# Designing a minibinder against a Thermus GNAT family acetyltransferase

The starting design is an 80-residue minibinder with four helices, set against a GNAT family acetyltransferase from Thermus. All structures and changes in binding described here come from a computational model that evaluates predicted interfaces, and none is measured.

Target sequence: MIRPLLPGGWETARALLQEANLPLEGLEAARLFLLEEEGHPLGLVGYEGYPPFALLRSLVVAKEFRGRGLGLRLLRFAINEVKSRGFKEAYALSQTISELLVREGFAEVPRQMAPPPLLASQEFQGACPASARLFRMVFEDET

Starting binder: MSMDEKLKKLYDKLSRHADAEMEKKLEAIIEKYRKNPDKISHEEFKQMILEAYKEEYGLTEKDQKNAMKFLNENLEKIFN

Folding the sequences together gives this model.
């Protein structure tokens, strides 16, 4: 199941991110969610809230469990979570999961279109490479 | 520091570990404590929080120990 990273669970998140060489900077600003099966951590996803905008980050699947659709499952969970919280738009900086983001409804946008509040994030301040592309998903109102 | 400021600091730390549903439960628990601080001990307050996580997600013994350690440290730092 996918659930919030529990209080006191920081070392598990660090281990998953370090295995994938993903940045640890700014994680204290994020809400993190762990995919776990029978006490085994399989993956992680997070977001930072900058209302009305969310910045998705830290999507990782444990090396041994890659290629089983778990990354898609984690991404869909994060999208649903930020939507349920009332965020109007979700953003992601990516070099490696661009096709997954587009498949799930993100569109690439110029980095200069980033809402100003996101620029304070560690992802924009340098944790992600300057070459990382920016993706946006706008949530539709339901009638 | 006022009680409201202490509870806000605690909430800010816990909300990082909450989805939307758990956040609603945490808000309710914090509000109950805020209204009854002389009737609910710090130990009871921590146990209410831990029990909400156990009910929603099921916790291993290791998870429970780690969560209680987190709660002990943060309540000590914020309230003492």
């Amino acid at each position: 199941m996918i659930r919030p990273l529990l209080p006191g669970g920081w070392e598990t998140a660090r281990a998953l991110l370090q295995e994938a060489n993903l940045p640890l900077e700014g994680l204290e600003a994020a809400r993190l969610f762990l995919l776990e099966e029978e006490g085994h951590p399989l993956g992680l996803v997070g977001y930072e809230g900058y209302p009305p905008f969310a910045l998705l980050r830290s999507l990782v699947v444990a090396k041994e469990f890659r290629g089983r659709g778990l990354g898609l499952r984690l991404l869909r969970f994060a999208i649903n979570e930020v939507k349920s919280r009332g965020f109007k738009e979700a953003y992601a900086l990516s070099q490696t999961i661009s096709e997954l983001l587009v498949r799930e409804g993100f569109a690439e946008v110029p980095r200069q279109m980033a809402p100003p509040p996101l620029l304070a994030s560690q992802e924009f301040q340098g944790a992600c490479p300057a070459s990382a592309r920016l993706f946006r998903m706008v949530f539709e109102d339901e009638t | 520091m006022s009680m409201d400021e202490k509870l806000k600091k605690l909430y800010d730390k816990l909300s990082r570990h909450a989805d939307a549903e758990m956040e609603k439960k945490l808000e309710a628990i914090i509000e109950k404590y805020r209204k009854n601080p002389d009737k609910i001990s710090h130990e009871e307050f921590k146990q209410m929080i831990l029990e909400a996580y156990k009910e929603e997600y099921g916790l291993t013994e290791k998870d429970q120990k780690n969560a209680m350690k987190f709660l002990n440290e943060n309540l000590e730092k914020i309230f003492n």

The binder gathers around the target's stretch from Arg3 to Gly8, touching it with His17, Asp19, Tyr53, Tyr57, Leu59, Asp63, Asn66 and Phe70. Nearby, the binder's Glu23 forms salt bridges with the target's Arg31 and Arg85, and backbone hydrogen bonds link the region from Ser15 to Ala20 with those arginines and Glu81. Each variant makes one substitution in the parent, the best design so far, and is compared with it.

1. What does D63I do in the binder's fourth helix? The variant ranks far worse. Asp63 rests against the target's Leu6 and lies near the like-charged Glu36, so a hydrophobic replacement looks reasonable. Isoleucine keeps the Leu6 contact, and the binder's Tyr57 gains one, but Leu59 loses its own and His17 loses its hydrogen bond to the Leu6 backbone. The branched side chain may disturb the packing here, though the contacts do not fully explain so large a drop.

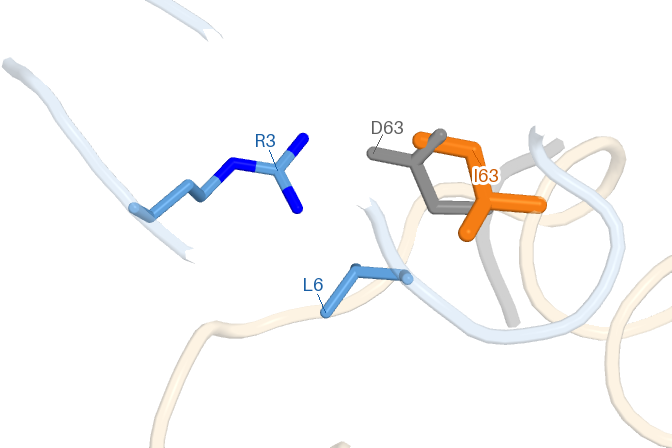
D63I near the target's Arg3 and Leu6, with the old side chain in gray, the new one in orange and target residues in blue. Throughout, dashed lines are the polar contacts of just the one model drawn; the text counts only contacts that most of the models share.

2. How does A20S, at the start of the second helix, fare? It is predicted to be neutral, and the parent stays. Ala20 makes a backbone hydrogen bond with the target's Glu81, whereas serine only grazes Glu81 and Arg85. Either small residue seems acceptable.

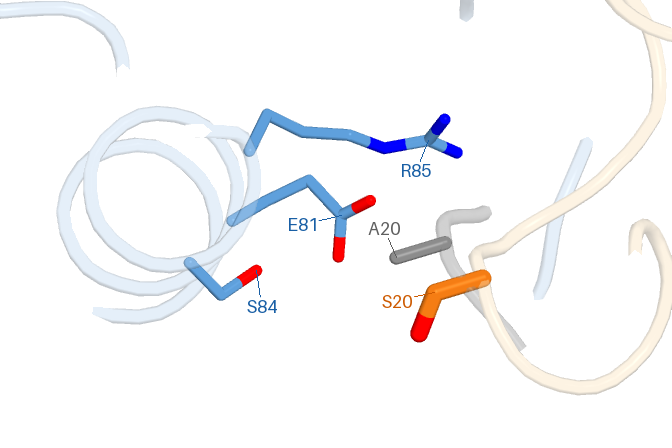
A20S with the target's Glu81, Ser84 and Arg85.

3. What happens when F70M puts a flexible chain in place of a ring in the fourth helix? Predicted affinity is lower. Phe70 covers the target's Pro7 and Gly8, while methionine touches only Pro7. Glycine leaves the backbone exposed, and a flat ring probably lies across it better.

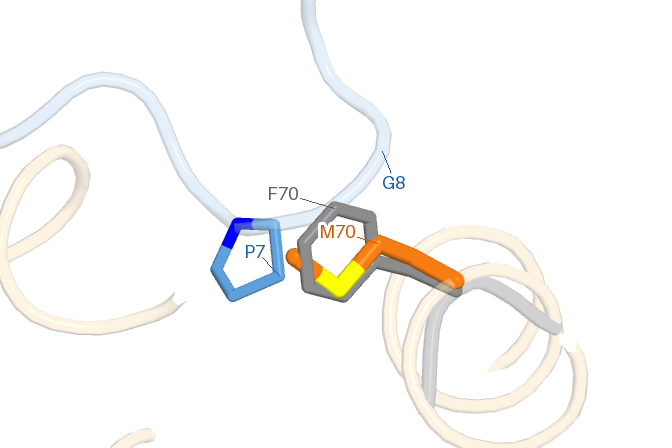
F70M beside the target's Pro7 and Gly8.

4. How does D19Y change the loop between the first two helices? This variant ranks lower. Asp19 touches the target's Pro4 and makes a backbone hydrogen bond with Arg85. Tyrosine keeps Pro4 and both packs against and hydrogen-bonds to Glu81, while the binder's Tyr57 picks up Leu6. However, binder residues 18 and 19 lose their bonds to Arg85, and His17 loses its bond to Leu6. Fitting the rigid ring may shift the loop.

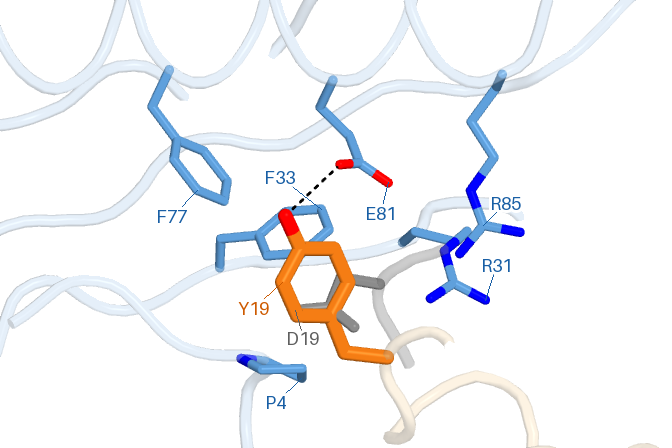
D19Y among the target's Pro4, Arg31, Phe33, Phe77, Glu81 and Arg85.

5. What follows from E23K, a charge reversal in the second helix? The variant is predicted to bind far more weakly, and the model cannot place it reliably. Glu23 pairs with the target's Arg31 and Arg85. Lysine would replace both salt bridges with repulsion, a likely cause of the drop.

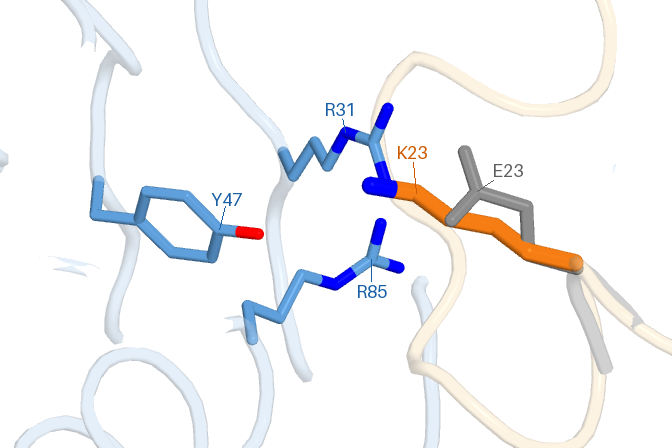
E23K, laid onto the parent's pose, with the target's Arg31, Tyr47 and Arg85.

6. Can leucine stand in for phenylalanine, as in F70L? The variant ranks far worse, with no dependable binding arrangement to inspect. The parent's ring spans the target's Pro7 and Gly8, and hydrophobicity alone seems insufficient to replace it.

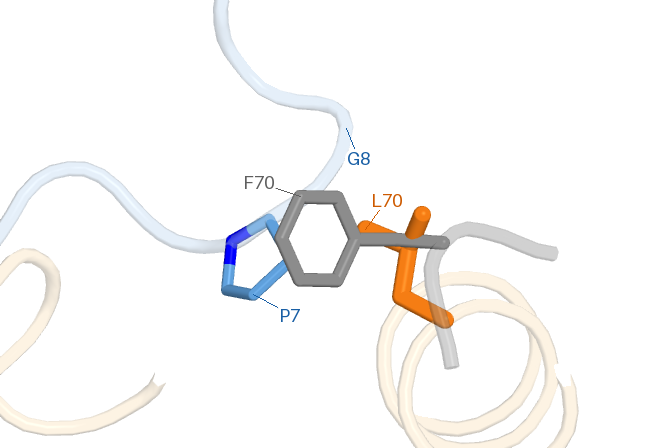
F70L with the target's Pro7 and Gly8.

7. What about valine at that position, F70V? It is predicted to be strongly deleterious. Valine touches the target's Pro7 but not Gly8, and the binder's His17 loses its hydrogen bond to Leu6. A short, branched side chain probably leaves too much of the surface uncovered.

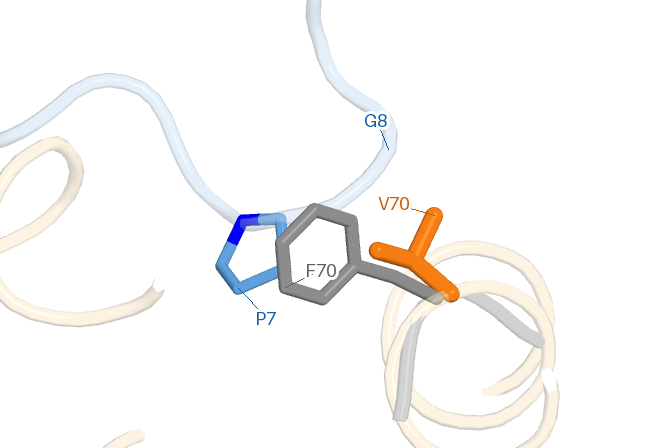
F70V next to the target's Pro7 and Gly8.

8. What is the effect of H17V at the end of the first helix? Predicted affinity is much lower, and the variant's placement is uncertain. His17 hydrogen-bonds to the backbone of the target's Leu5 and Leu6 while lying against Leu6 and Pro7. Valine has neither a ring nor polar side-chain atoms, so it presumably cannot do both jobs.

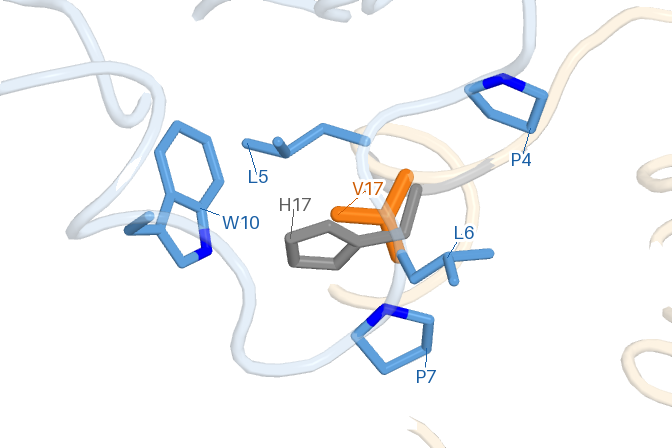
H17V with the target's Pro4, Leu5, Leu6, Pro7 and Trp10.

9. How does the third helix respond to Y53T? The variant ranks far lower, and the model settles on no trustworthy complex. Tyr53 lies against the target's Leu6 and Pro7. The much shorter threonine would probably leave a gap beside these nonpolar residues.

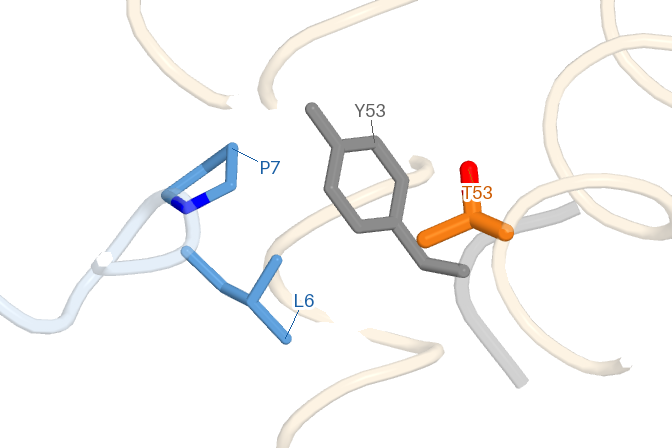
Y53T near the target's Leu6 and Pro7.

10. Does adding a hydroxyl through F70Y matter? The variant ranks about level with the parent, which is retained. Tyrosine covers the target's Pro7 and Gly8 just as phenylalanine does. Set beside methionine, leucine and valine, this suggests that the aromatic ring is what counts.

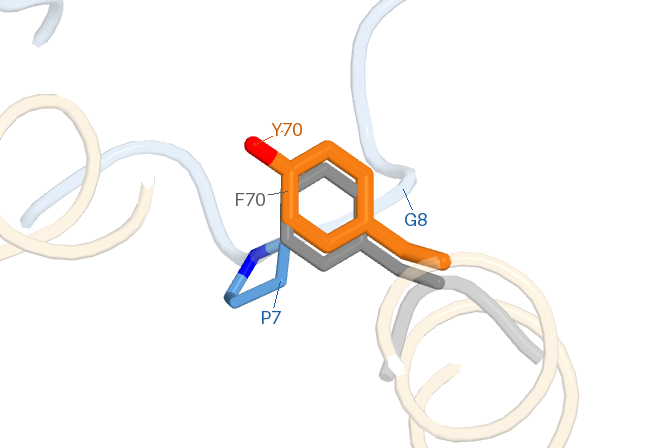
F70Y alongside the target's Pro7 and Gly8.

11. What comes of shortening a side chain in the first helix with L14A? The variant is predicted to bind more weakly. Leu14 only brushes the target's Pro7, and alanine has no lasting contact. Yet the binder's His17 also loses its bond to Leu6, and Phe70 comes off Gly8. Leu14 may therefore help hold other interface residues in position.

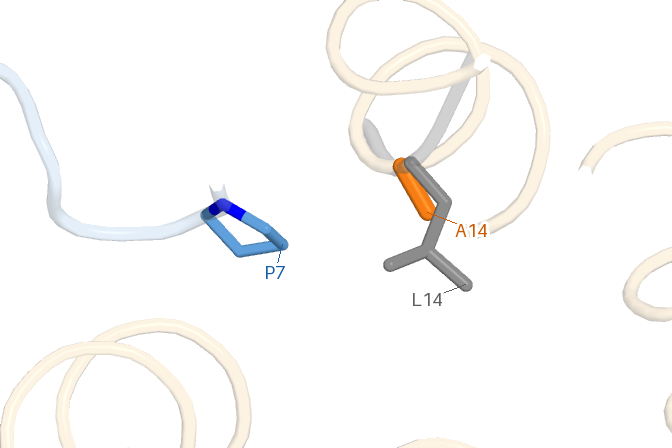
L14A and the target's Pro7.

12. How does L59Y suit the loop between the third and fourth helices? It ranks worse. Leu59 sits against the target's Leu6, whereas tyrosine makes only glancing contact. The larger, stiffer side chain apparently fits this space less well.

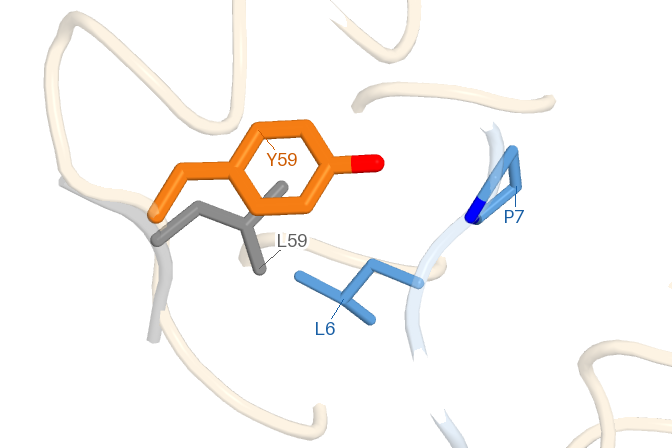
L59Y with the target's Leu6 and Pro7.

13. How does methionine suit the same spot, in L59M? It is predicted to be beneficial, and the variant becomes the parent. Methionine keeps the contact with the target's Leu6, while the binder's Tyr57 gains Leu6 and Ala67 gains Pro7. An unbranched, flexible chain may let its neighbors settle closer. His17 loses its hydrogen bond to Leu6 here too, so that loss alone is unlikely to explain the earlier setbacks.

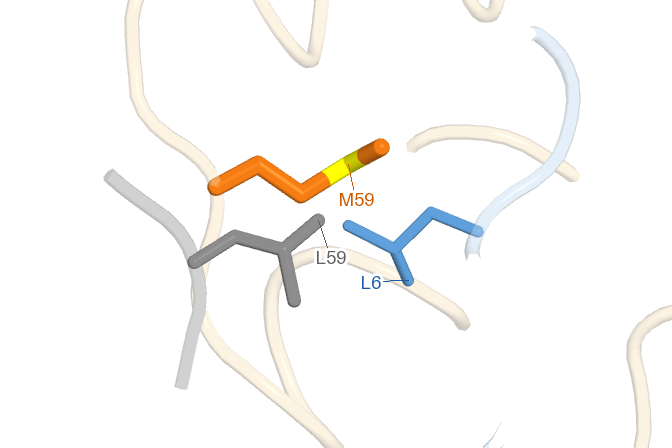
L59M beside the target's Leu6.

14. What does N74E, a new charge in the fourth helix, contribute? Predicted affinity is essentially unchanged, and the substitution is not kept. Neither asparagine nor glutamate contacts the target consistently, so the charge probably has little to act on.

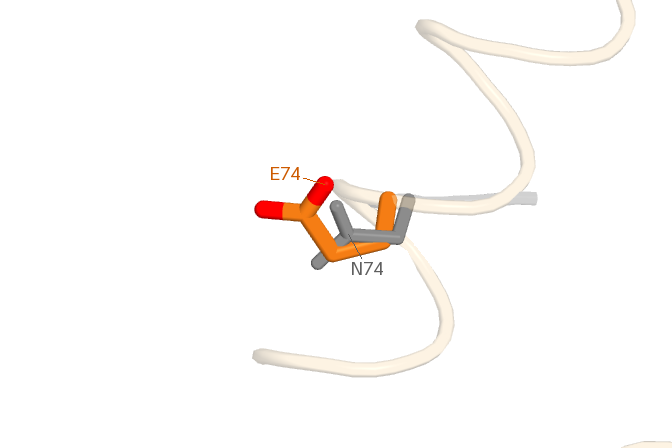
N74E, with no target residue close enough to be drawn.

15. What happens with Y53L in the third helix? The variant ranks lower than the parent. Leucine keeps the target's Pro7 but gives up Leu6. The binder's Ala67 also loses Pro7, and Asp63 comes close to the target's like-charged Glu36. Together with the threonine result, this suggests that position 53 needs the size or shape of its ring.

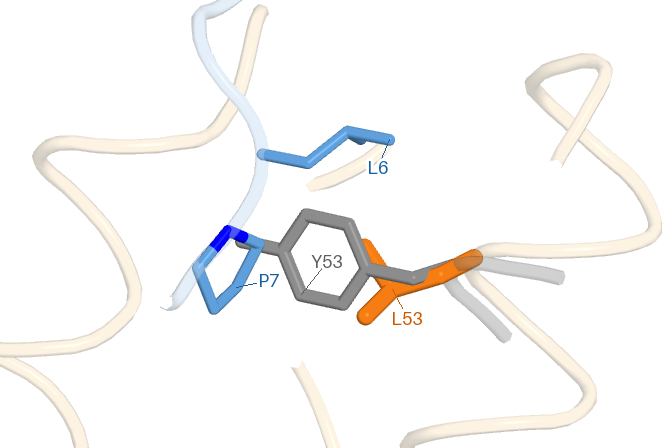
Y53L with the target's Leu6 and Pro7.

16. What does D19M do in the loop after the first helix? The variant is predicted to bind more tightly and becomes the parent. In the preceding design, Asp19 touches only the target's Pro4. Methionine keeps that contact and extends to Phe33, Phe77 and Glu81. It seems to bend into a hydrophobic patch that neither aspartate nor tyrosine exploits, and it also removes a negative charge near Glu81.

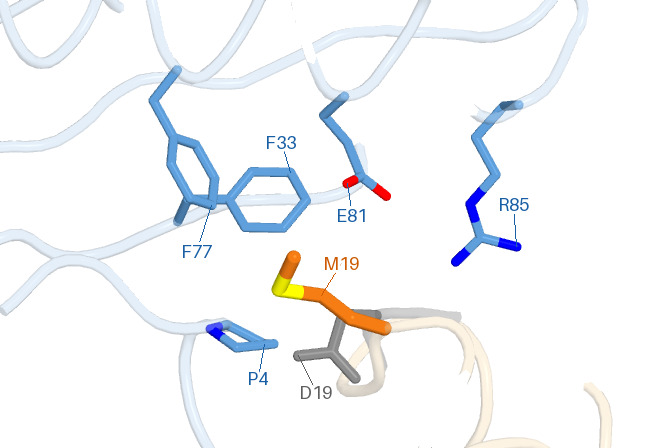
D19M among the target's Pro4, Phe33, Phe77, Glu81 and Arg85.

The best design overall carries L59M and D19M. It ranks better than the starting design, and its interface is predicted with confidence.

Final binder: MSMDEKLKKLYDKLSRHAMAEMEKKLEAIIEKYRKNPDKISHEEFKQMILEAYKEEYGMTEKDQKNAMKFLNENLEKIFN

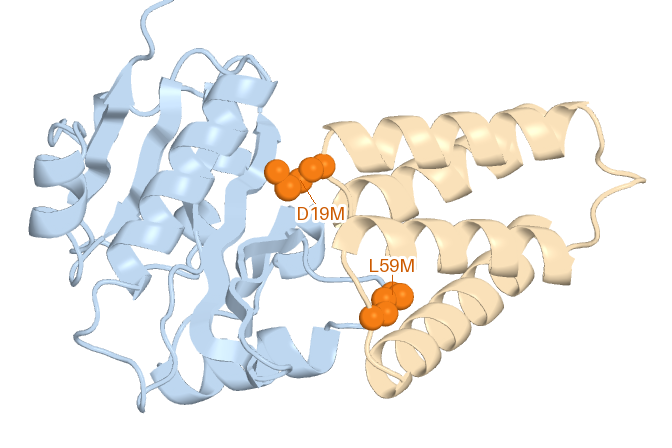
The whole final complex, with the target in pale blue, the binder in pale orange and the side chains that differ from the start as orange spheres.

For this target, the predictions favor close coverage of the loop from Leu5 to Gly8. On the binder, that means histidine at 17 for packing and backbone hydrogen bonding, tyrosine at 53 against Pro7, and phenylalanine or tyrosine at 70 across Pro7 and Gly8, with Leu14 apparently in support. They also favor glutamate at 23, facing the target's Arg31 and Arg85, and flexible methionines at 59, against Leu6, and at 19, reaching Phe33 and Phe77.

The predictions argue against nonaromatic replacements at binder positions 17, 53 and 70, a positive charge at 23, tyrosine at 19 or 59, and alanine at 14. They also prefer aspartate to isoleucine at 63, despite the target's nearby Glu36. Serine at 20 and glutamate at 74 are tolerated but bring no predicted gain.